Shaping a minibinder against a Verrucomicrobiota response regulatory domain

The starting design is a 64-residue minibinder with three helices, set against a mostly helical face of its target, a response regulatory domain-containing protein from a Verrucomicrobiota bacterium. All structures and binding outcomes here are computed rather than measured.

Target sequence: MLASYGAMNDPASEQTATGAKPPPVVFVVDDSVELGEMISIFLTKAGYETHVFSDPLKALSVLESGQAQPRLLISDFQMPGINGLELIHRCKLILPTLKVIAASANVLDEEIEKYPFRPDRILPKPYTTNSLLAMVSGLLAE

Starting binder sequence: QELSEEDEEFLEELAAFLKERGLEPDASGLDAAEWLEEFMNDYEKYAPAMLEFLERRRERRRRQ

Here is the predicted structure of the unmutated complex.
């Protein structure tokens, strides 16, 4: 059974009426509300149920409560406050099956090595919408 | 997934913004979803205007 769609549901993503599998849930964490909105549009058009967070601690809270269980997290690496690698680490502790894409202009291998959990993919910035969607689709097909 | 009305309004506003700057997709008459496909095919063409569009929306939100 899926967690409640209530406060986390984007009305753009409802597709469960016929007993078909629900769309894969994707969390997007980016401190830019406007960029998150744009990324959400691309992912929704591609067939995903997308939840956008400008506050990484809010995304953690949703995951901890079980309100949603994403299959994929896309997180900007460099955000004010929490380090993106720290967010990934904490999310994977809660949900070990979670796939993670880290988006960053400046991710270095040595910084990644500081953490016991690593992103499944690193998406270099700047990225095209096509490169984002190809990475998402490929990772979730595994 | 079907886009929400809010998402479609976002794309329509973006499309109008790009049109004002002479950056229309090559195929006239595209709807919002088809504009999204064109954007996906040529990010470098649209990125500077896209960033300006996003910043203007950010400023509007902050004034509320």

The binder's Leu3, Phe10, Leu11, Leu36, Met50 and Leu54 cover a nonpolar strip formed by the target's Met38, Ile41 and Phe42. Its Arg57 and Arg61 form salt bridges with target Glu37 and Glu34, while its Met40 and Tyr43 lie near a second target segment, from Thr128 to Leu133. Each trial changes the best design so far, called the reference, and is compared with it.

1. How would Gln1Met change the binder's engagement with the target? It is predicted to weaken it. Gln1, at the binder's tip, rests against target Thr44 and Gly47, but with methionine there the binder has no reliable modelled placement. That leaves no new contacts to explain the loss. The starting design remains the reference.

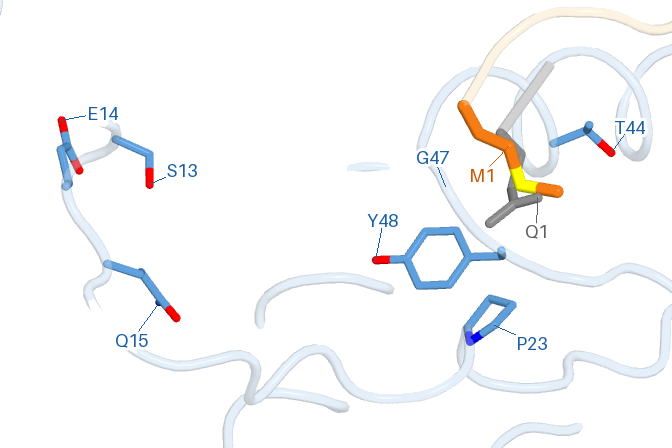
Gln1Met near target Pro23, Thr44, Gly47 and Tyr48, with the old side chain gray, the new one orange and target residues blue. Throughout, dashed lines are the polar contacts of just the one model drawn; the discussion ignores those that don't recur across predictions.

2. Is Glu6His bad news for binding? No, it is predicted to be good news. Glu6, in the binder's first helix, only grazes target Glu37, whereas histidine lies against it and forms a hydrogen bond. Binder Asp7 is also no longer close to Glu37, and binder Met40 picks up target Met38. Replacing an acid with a hydrogen-bond donor probably suits this negatively charged spot. His6 joins the reference.

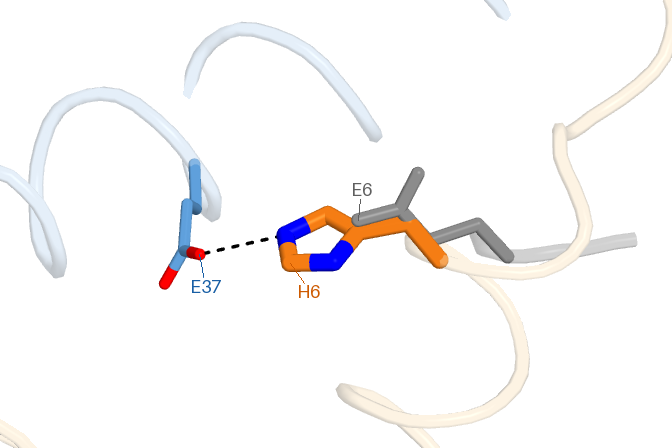
Glu6His beside target Glu37.

3. Would Phe10Met be a gain or a loss for binding? A predicted loss. Phe10, also in the first helix, spans target Glu37, Met38 and Ile41, while methionine keeps only Met38. A broad, rigid ring seems to cover this surface better than a narrow, flexible chain, though both are nonpolar. Phe10 stays.

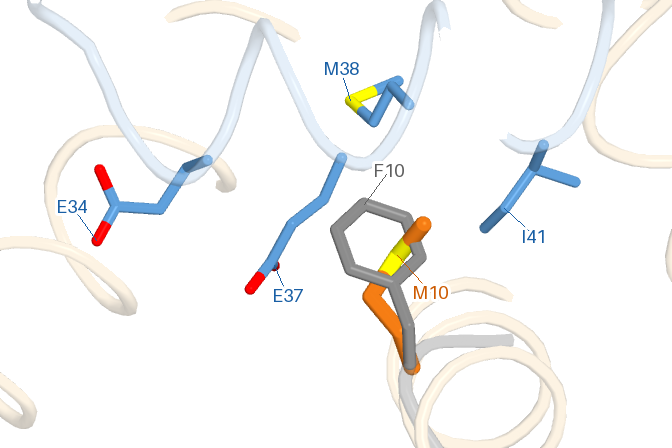
Phe10Met with target Glu34, Glu37, Met38 and Ile41.

4. Could Leu3Phe with Arg61Leu weaken the interaction? Yes, the pair is predicted to weaken it greatly. In the reference, Leu3 in the binder's opening loop touches target Ile41, and Arg61 in its third helix leans on target Val33 and pairs with Glu34. The variant finds no dependable pose. Leucine cannot make that salt bridge, and phenylalanine may fit poorly, but their effects cannot be separated. Both are dropped.

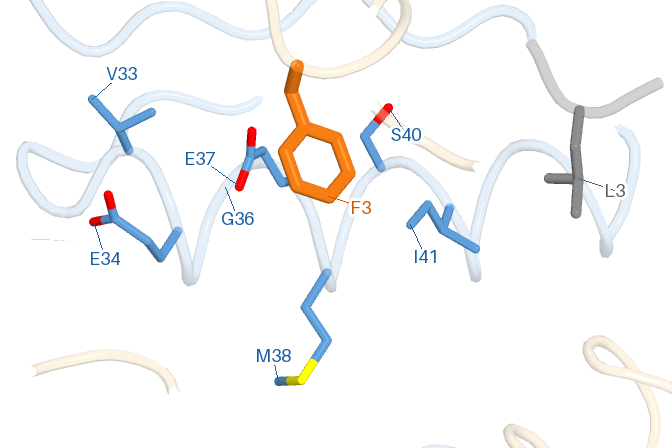
Leu3Phe, with the variant laid onto the earlier pose and target residues including Glu37, Ser40 and Ile41.

5. How would Asp7Glu change engagement? It is expected to leave it about the same. Asp7, in the first helix, touches target Ile41. The longer glutamate keeps that contact and adds a hydrogen bond to target Ser40. The bond may only repay the cost of drawing a charged group away from water. The reference keeps Asp7.

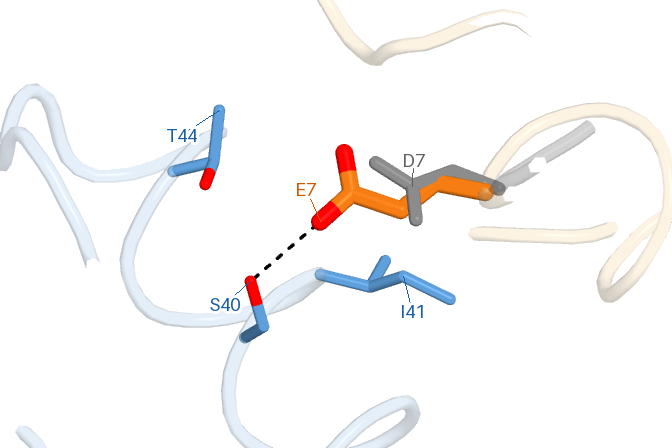
Asp7Glu with target Ser40, Ile41 and Thr44.

6. Is Gln1Thr with Arg57Tyr bad news for binding? Yes, the prediction is far worse. In the reference, Gln1 lies against target Thr44, Gly47 and Tyr48, while Arg57 in the third helix touches target Glu34 and forms a salt bridge with Glu37. The variant cannot be placed with confidence. Losing the positive charge is a plausible cause, but the change at the tip could also contribute. Neither is kept.

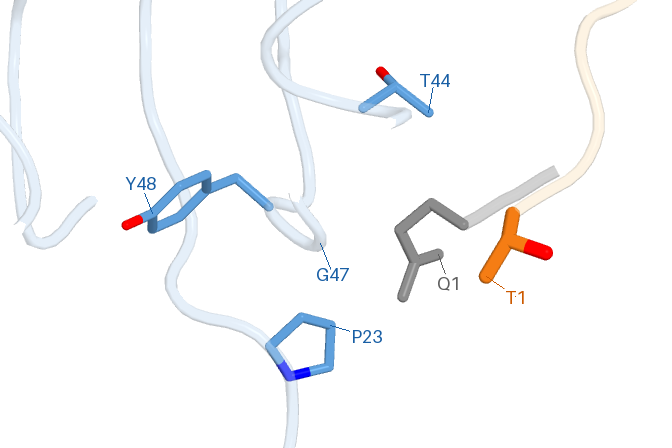
Gln1Thr, with the variant laid onto the earlier pose near target Pro23, Thr44, Gly47 and Tyr48.

7. Would Arg61Lys be a gain or a loss? A large predicted loss. Arg61 contacts target Val33 and Glu34, and with lysine in its place the binder's position becomes uncertain. Since lysine is also positive, charge alone seems insufficient. Arginine's longer reach and flat, hydrogen-bonding end may be what counts, which would also fit the loss in the pair containing Leu61. Arg61 stays.

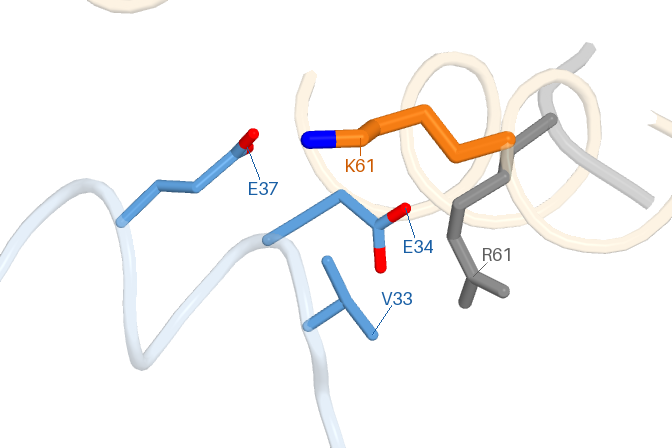
Arg61Lys, with the variant laid onto the earlier pose beside target Val33, Glu34 and Glu37.

8. Could Tyr43Glu weaken the interaction? Unlikely; it is predicted to strengthen it greatly. Tyr43, in the binder's third helix, merely brushes target Pro126, Tyr127 and Thr128. Glutamate settles against Thr128 and Thr129 and hydrogen bonds to both the backbone and side chains of Thr129 and Asn130. These residues begin a target helix, where exposed backbone NH groups typically welcome a carboxylate, and that probably explains the gain.

Nearby contacts shift too. Binder Leu36 meets target Lys45, Phe39 meets target Phe42, and Met40 gains a backbone hydrogen bond with target Asn130. Binder Ala33 and Met40 ease away from target Lys45 and Met38, respectively. Glu43 enters the reference.

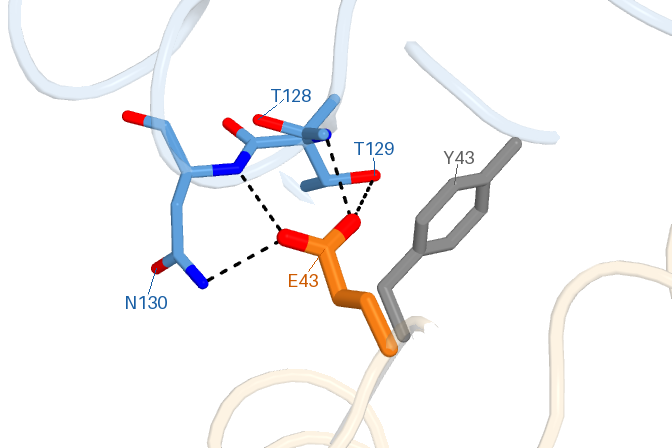
Tyr43Glu at target Thr128, Thr129 and Asn130, with the old binder laid onto the new pose.

9. How would Glu43Asp with Arg57Lys change engagement? It is predicted to weaken it sharply. Asp43 touches only target Thr128, losing glutamate's hydrogen bonds to Thr129 and Asn130. Lys57 still touches target Glu34 but loses the salt bridge to Glu37. Binder Asp7 again sits near that like-charged Glu37, and binder Met40 leaves target Thr129. Both changes preserve charge while shortening the side chain, so reach may matter, though neither can be blamed alone. The reference stands.

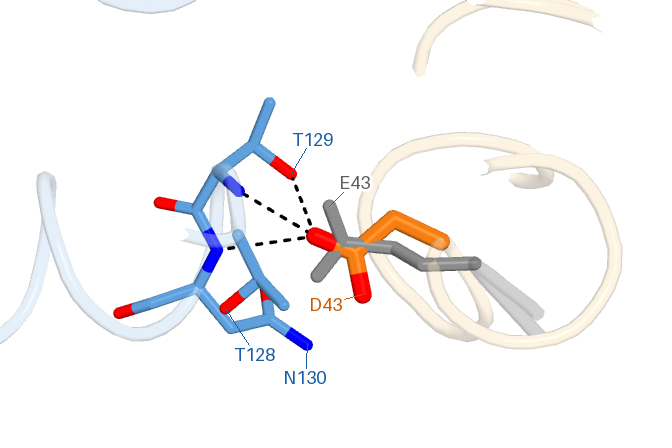
Glu43Asp with target Thr128, Thr129 and Asn130.

10. Is Ser4Ala bad news for binding? Yes, it is predicted to be very bad news. Ser4 makes no lasting target contact, yet the alanine variant has no trustworthy pose, so the contacts do not explain the result. Serine just before a helix often caps it, and Ser4 may steady the binder's first helix this way. Ser4 stays.

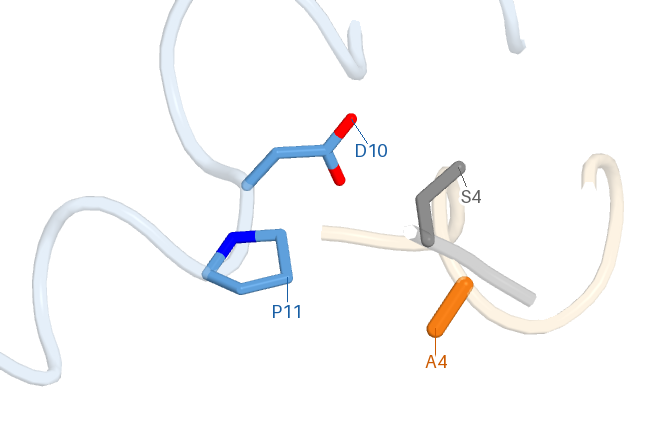
Ser4Ala, with the variant laid onto the earlier pose near target Asp10 and Pro11.

11. Would Asp7Gln be a gain or a loss? A predicted gain. Glutamine keeps aspartate's contact with target Ile41 and adds hydrogen bonds to the backbone and side chain of Ser40 and to Thr44. Glutamate has similar length and brought no clear benefit, so the neutral amide probably makes the difference: it can donate as well as accept hydrogen bonds, and brings no negative charge near target Glu37. Gln7 is carried forward.

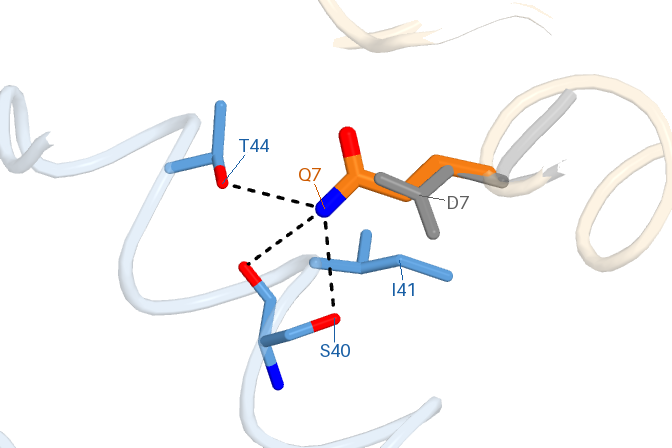
Asp7Gln with target Ser40, Ile41 and Thr44.

12. Could Ala33Ser with Leu36Val weaken the interaction? Unlikely; together they are predicted to strengthen it. Both sit in the binder's second helix. Ala33 hardly reaches target Lys45, whereas serine hydrogen bonds to it. Val36 keeps leucine's contacts with target Phe42 and Lys45 but gives up Ile41, and binder Gln1 gains target Pro23. The new bond or a snugger fit could be responsible, so the credit belongs to the pair. Both join the reference.

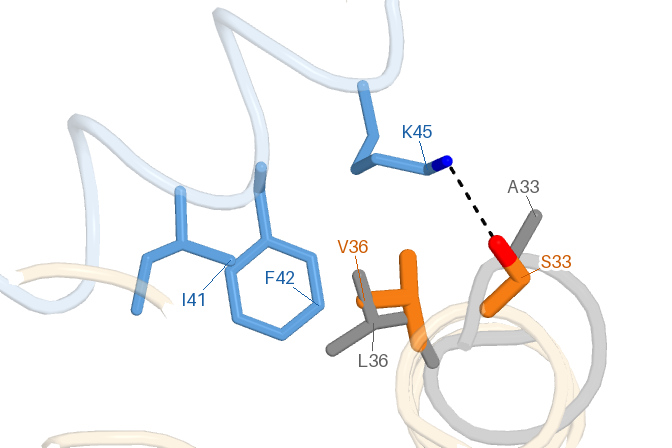
Ala33Ser and Leu36Val with target Ile41, Phe42 and Lys45.

13. How would Leu51Tyr change engagement? It is expected to leave it essentially unchanged. Leu51, in the third helix, has no persistent target contact, and tyrosine only skims target Tyr127. So faint a touch probably adds little. The reference keeps Leu51.

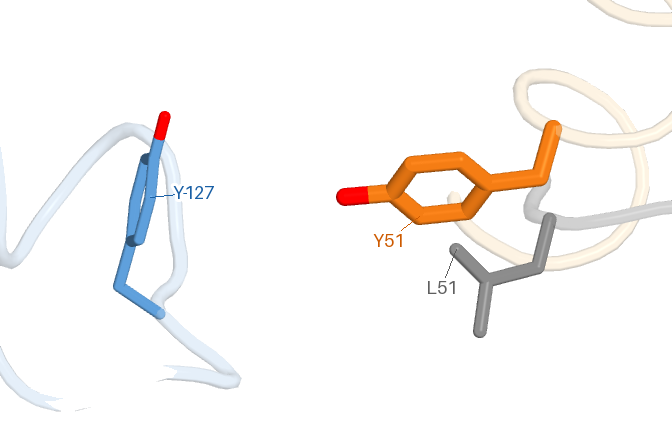
Leu51Tyr near target Tyr127.

14. Is Arg58Lys bad news for binding? No, it is predicted to be neither good nor bad. Either side chain rests on target Glu34 from the third helix. Unlike Arg57 and Arg61, Arg58 has no salt bridge to lose, which may explain the tolerance. Arg58 is retained.

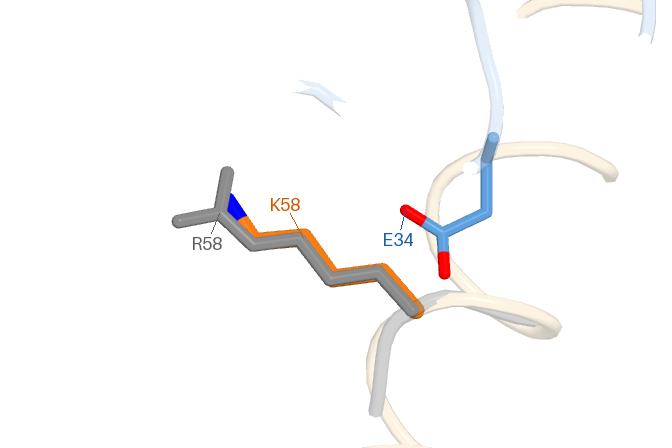
Arg58Lys beside target Glu34.

15. Would Gln1Met, made on the present reference, be a gain or a loss? Neither, by prediction. Methionine keeps glutamine's contacts with target Pro23, Thr44 and Gly47, adds Tyr48 and Glu49, and forms a backbone-to-backbone hydrogen bond with Thr44. Extra contacts at a potentially mobile chain end may be worth little. The same change fared worse in the starting design, so its effect appears to depend on the rest of the binder. Gln1 stays.

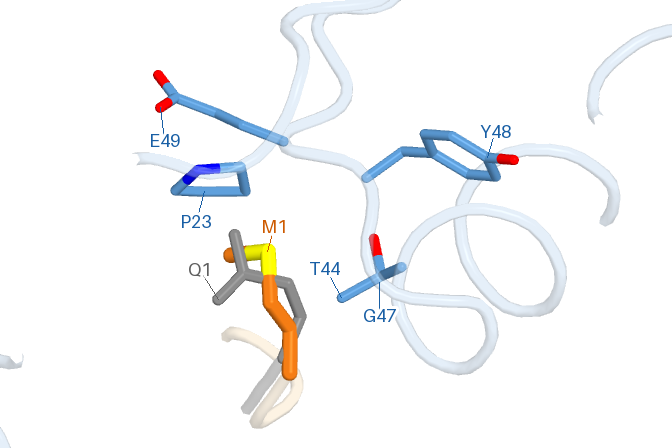
Gln1Met with target Pro23, Thr44, Gly47, Tyr48 and Glu49.

16. Could Gly29Asn weaken the interaction? Unlikely; it is predicted to stay similar. Neither residue holds a contact with the target from this binder loop, which appears to accommodate asparagine. The reference keeps Gly29.

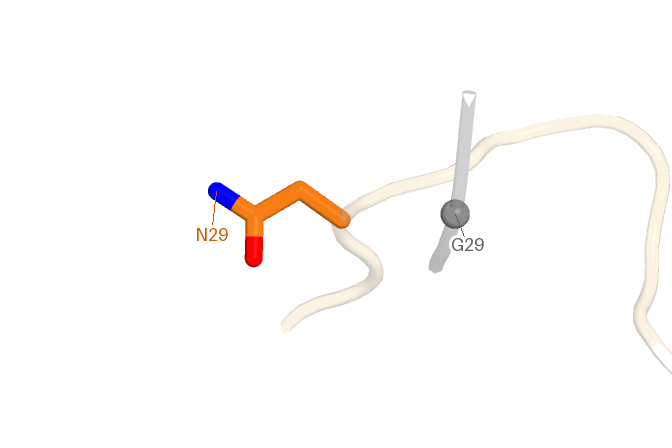
Gly29Asn, with no target residue close enough to draw.

17. How would Glu5Pro change engagement? It is predicted to make little difference. Neither residue steadily touches the target. Proline often disrupts helices, but position 5 begins the binder's first helix, where it is usually tolerated. Glu5 stays.

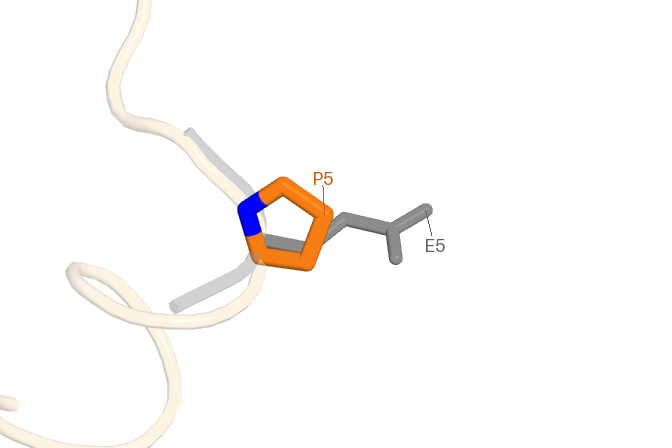
Glu5Pro, with no target residue close enough to draw.

The best design overall is the reference from trial 12, carrying Glu6His, Asp7Gln, Ala33Ser, Leu36Val and Tyr43Glu. Its interface is modelled with confidence, and its predicted binding is far better than that of the starting design.

Final binder sequence: QELSEHQEEFLEELAAFLKERGLEPDASGLDASEWVEEFMNDEEKYAPAMLEFLERRRERRRRQ

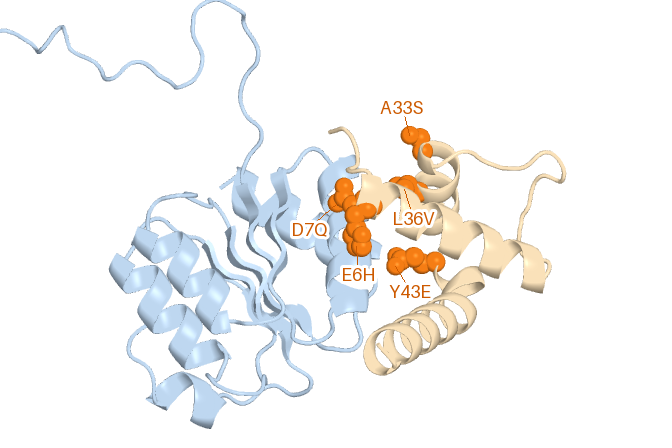
The whole final complex, with the target pale blue, the binder pale orange and side chains that differ from the start as orange spheres.

What does this target want from a binder? The predictions favor nonpolar cover over its Met38, Ile41 and Phe42, with an aromatic ring at binder position 10 supported by Leu3, Leu11, Phe39, Met40, Met50 and Leu54. Around that core they favor well-placed polar groups, above all glutamate at position 43 to meet the helix beginning at target Thr129 and Asn130. They also favor histidine at 6 for target Glu37, a neutral amide at 7 for target Ser40 and Thr44, and Ser33 together with Val36 beside target Lys45. The target's Glu34 and Glu37 appear best served by the binder's Arg61 and Arg57, although position 57 was never changed alone.

The predictions argue against placing acids near target Glu37, trading the binder's Phe10 for methionine, or removing its Ser4 hydroxyl. They also discourage shortening side chains that make key polar contacts, even when the charge is preserved. Added contacts at the fringe, as at binder positions 1 and 51, bring no predicted gain.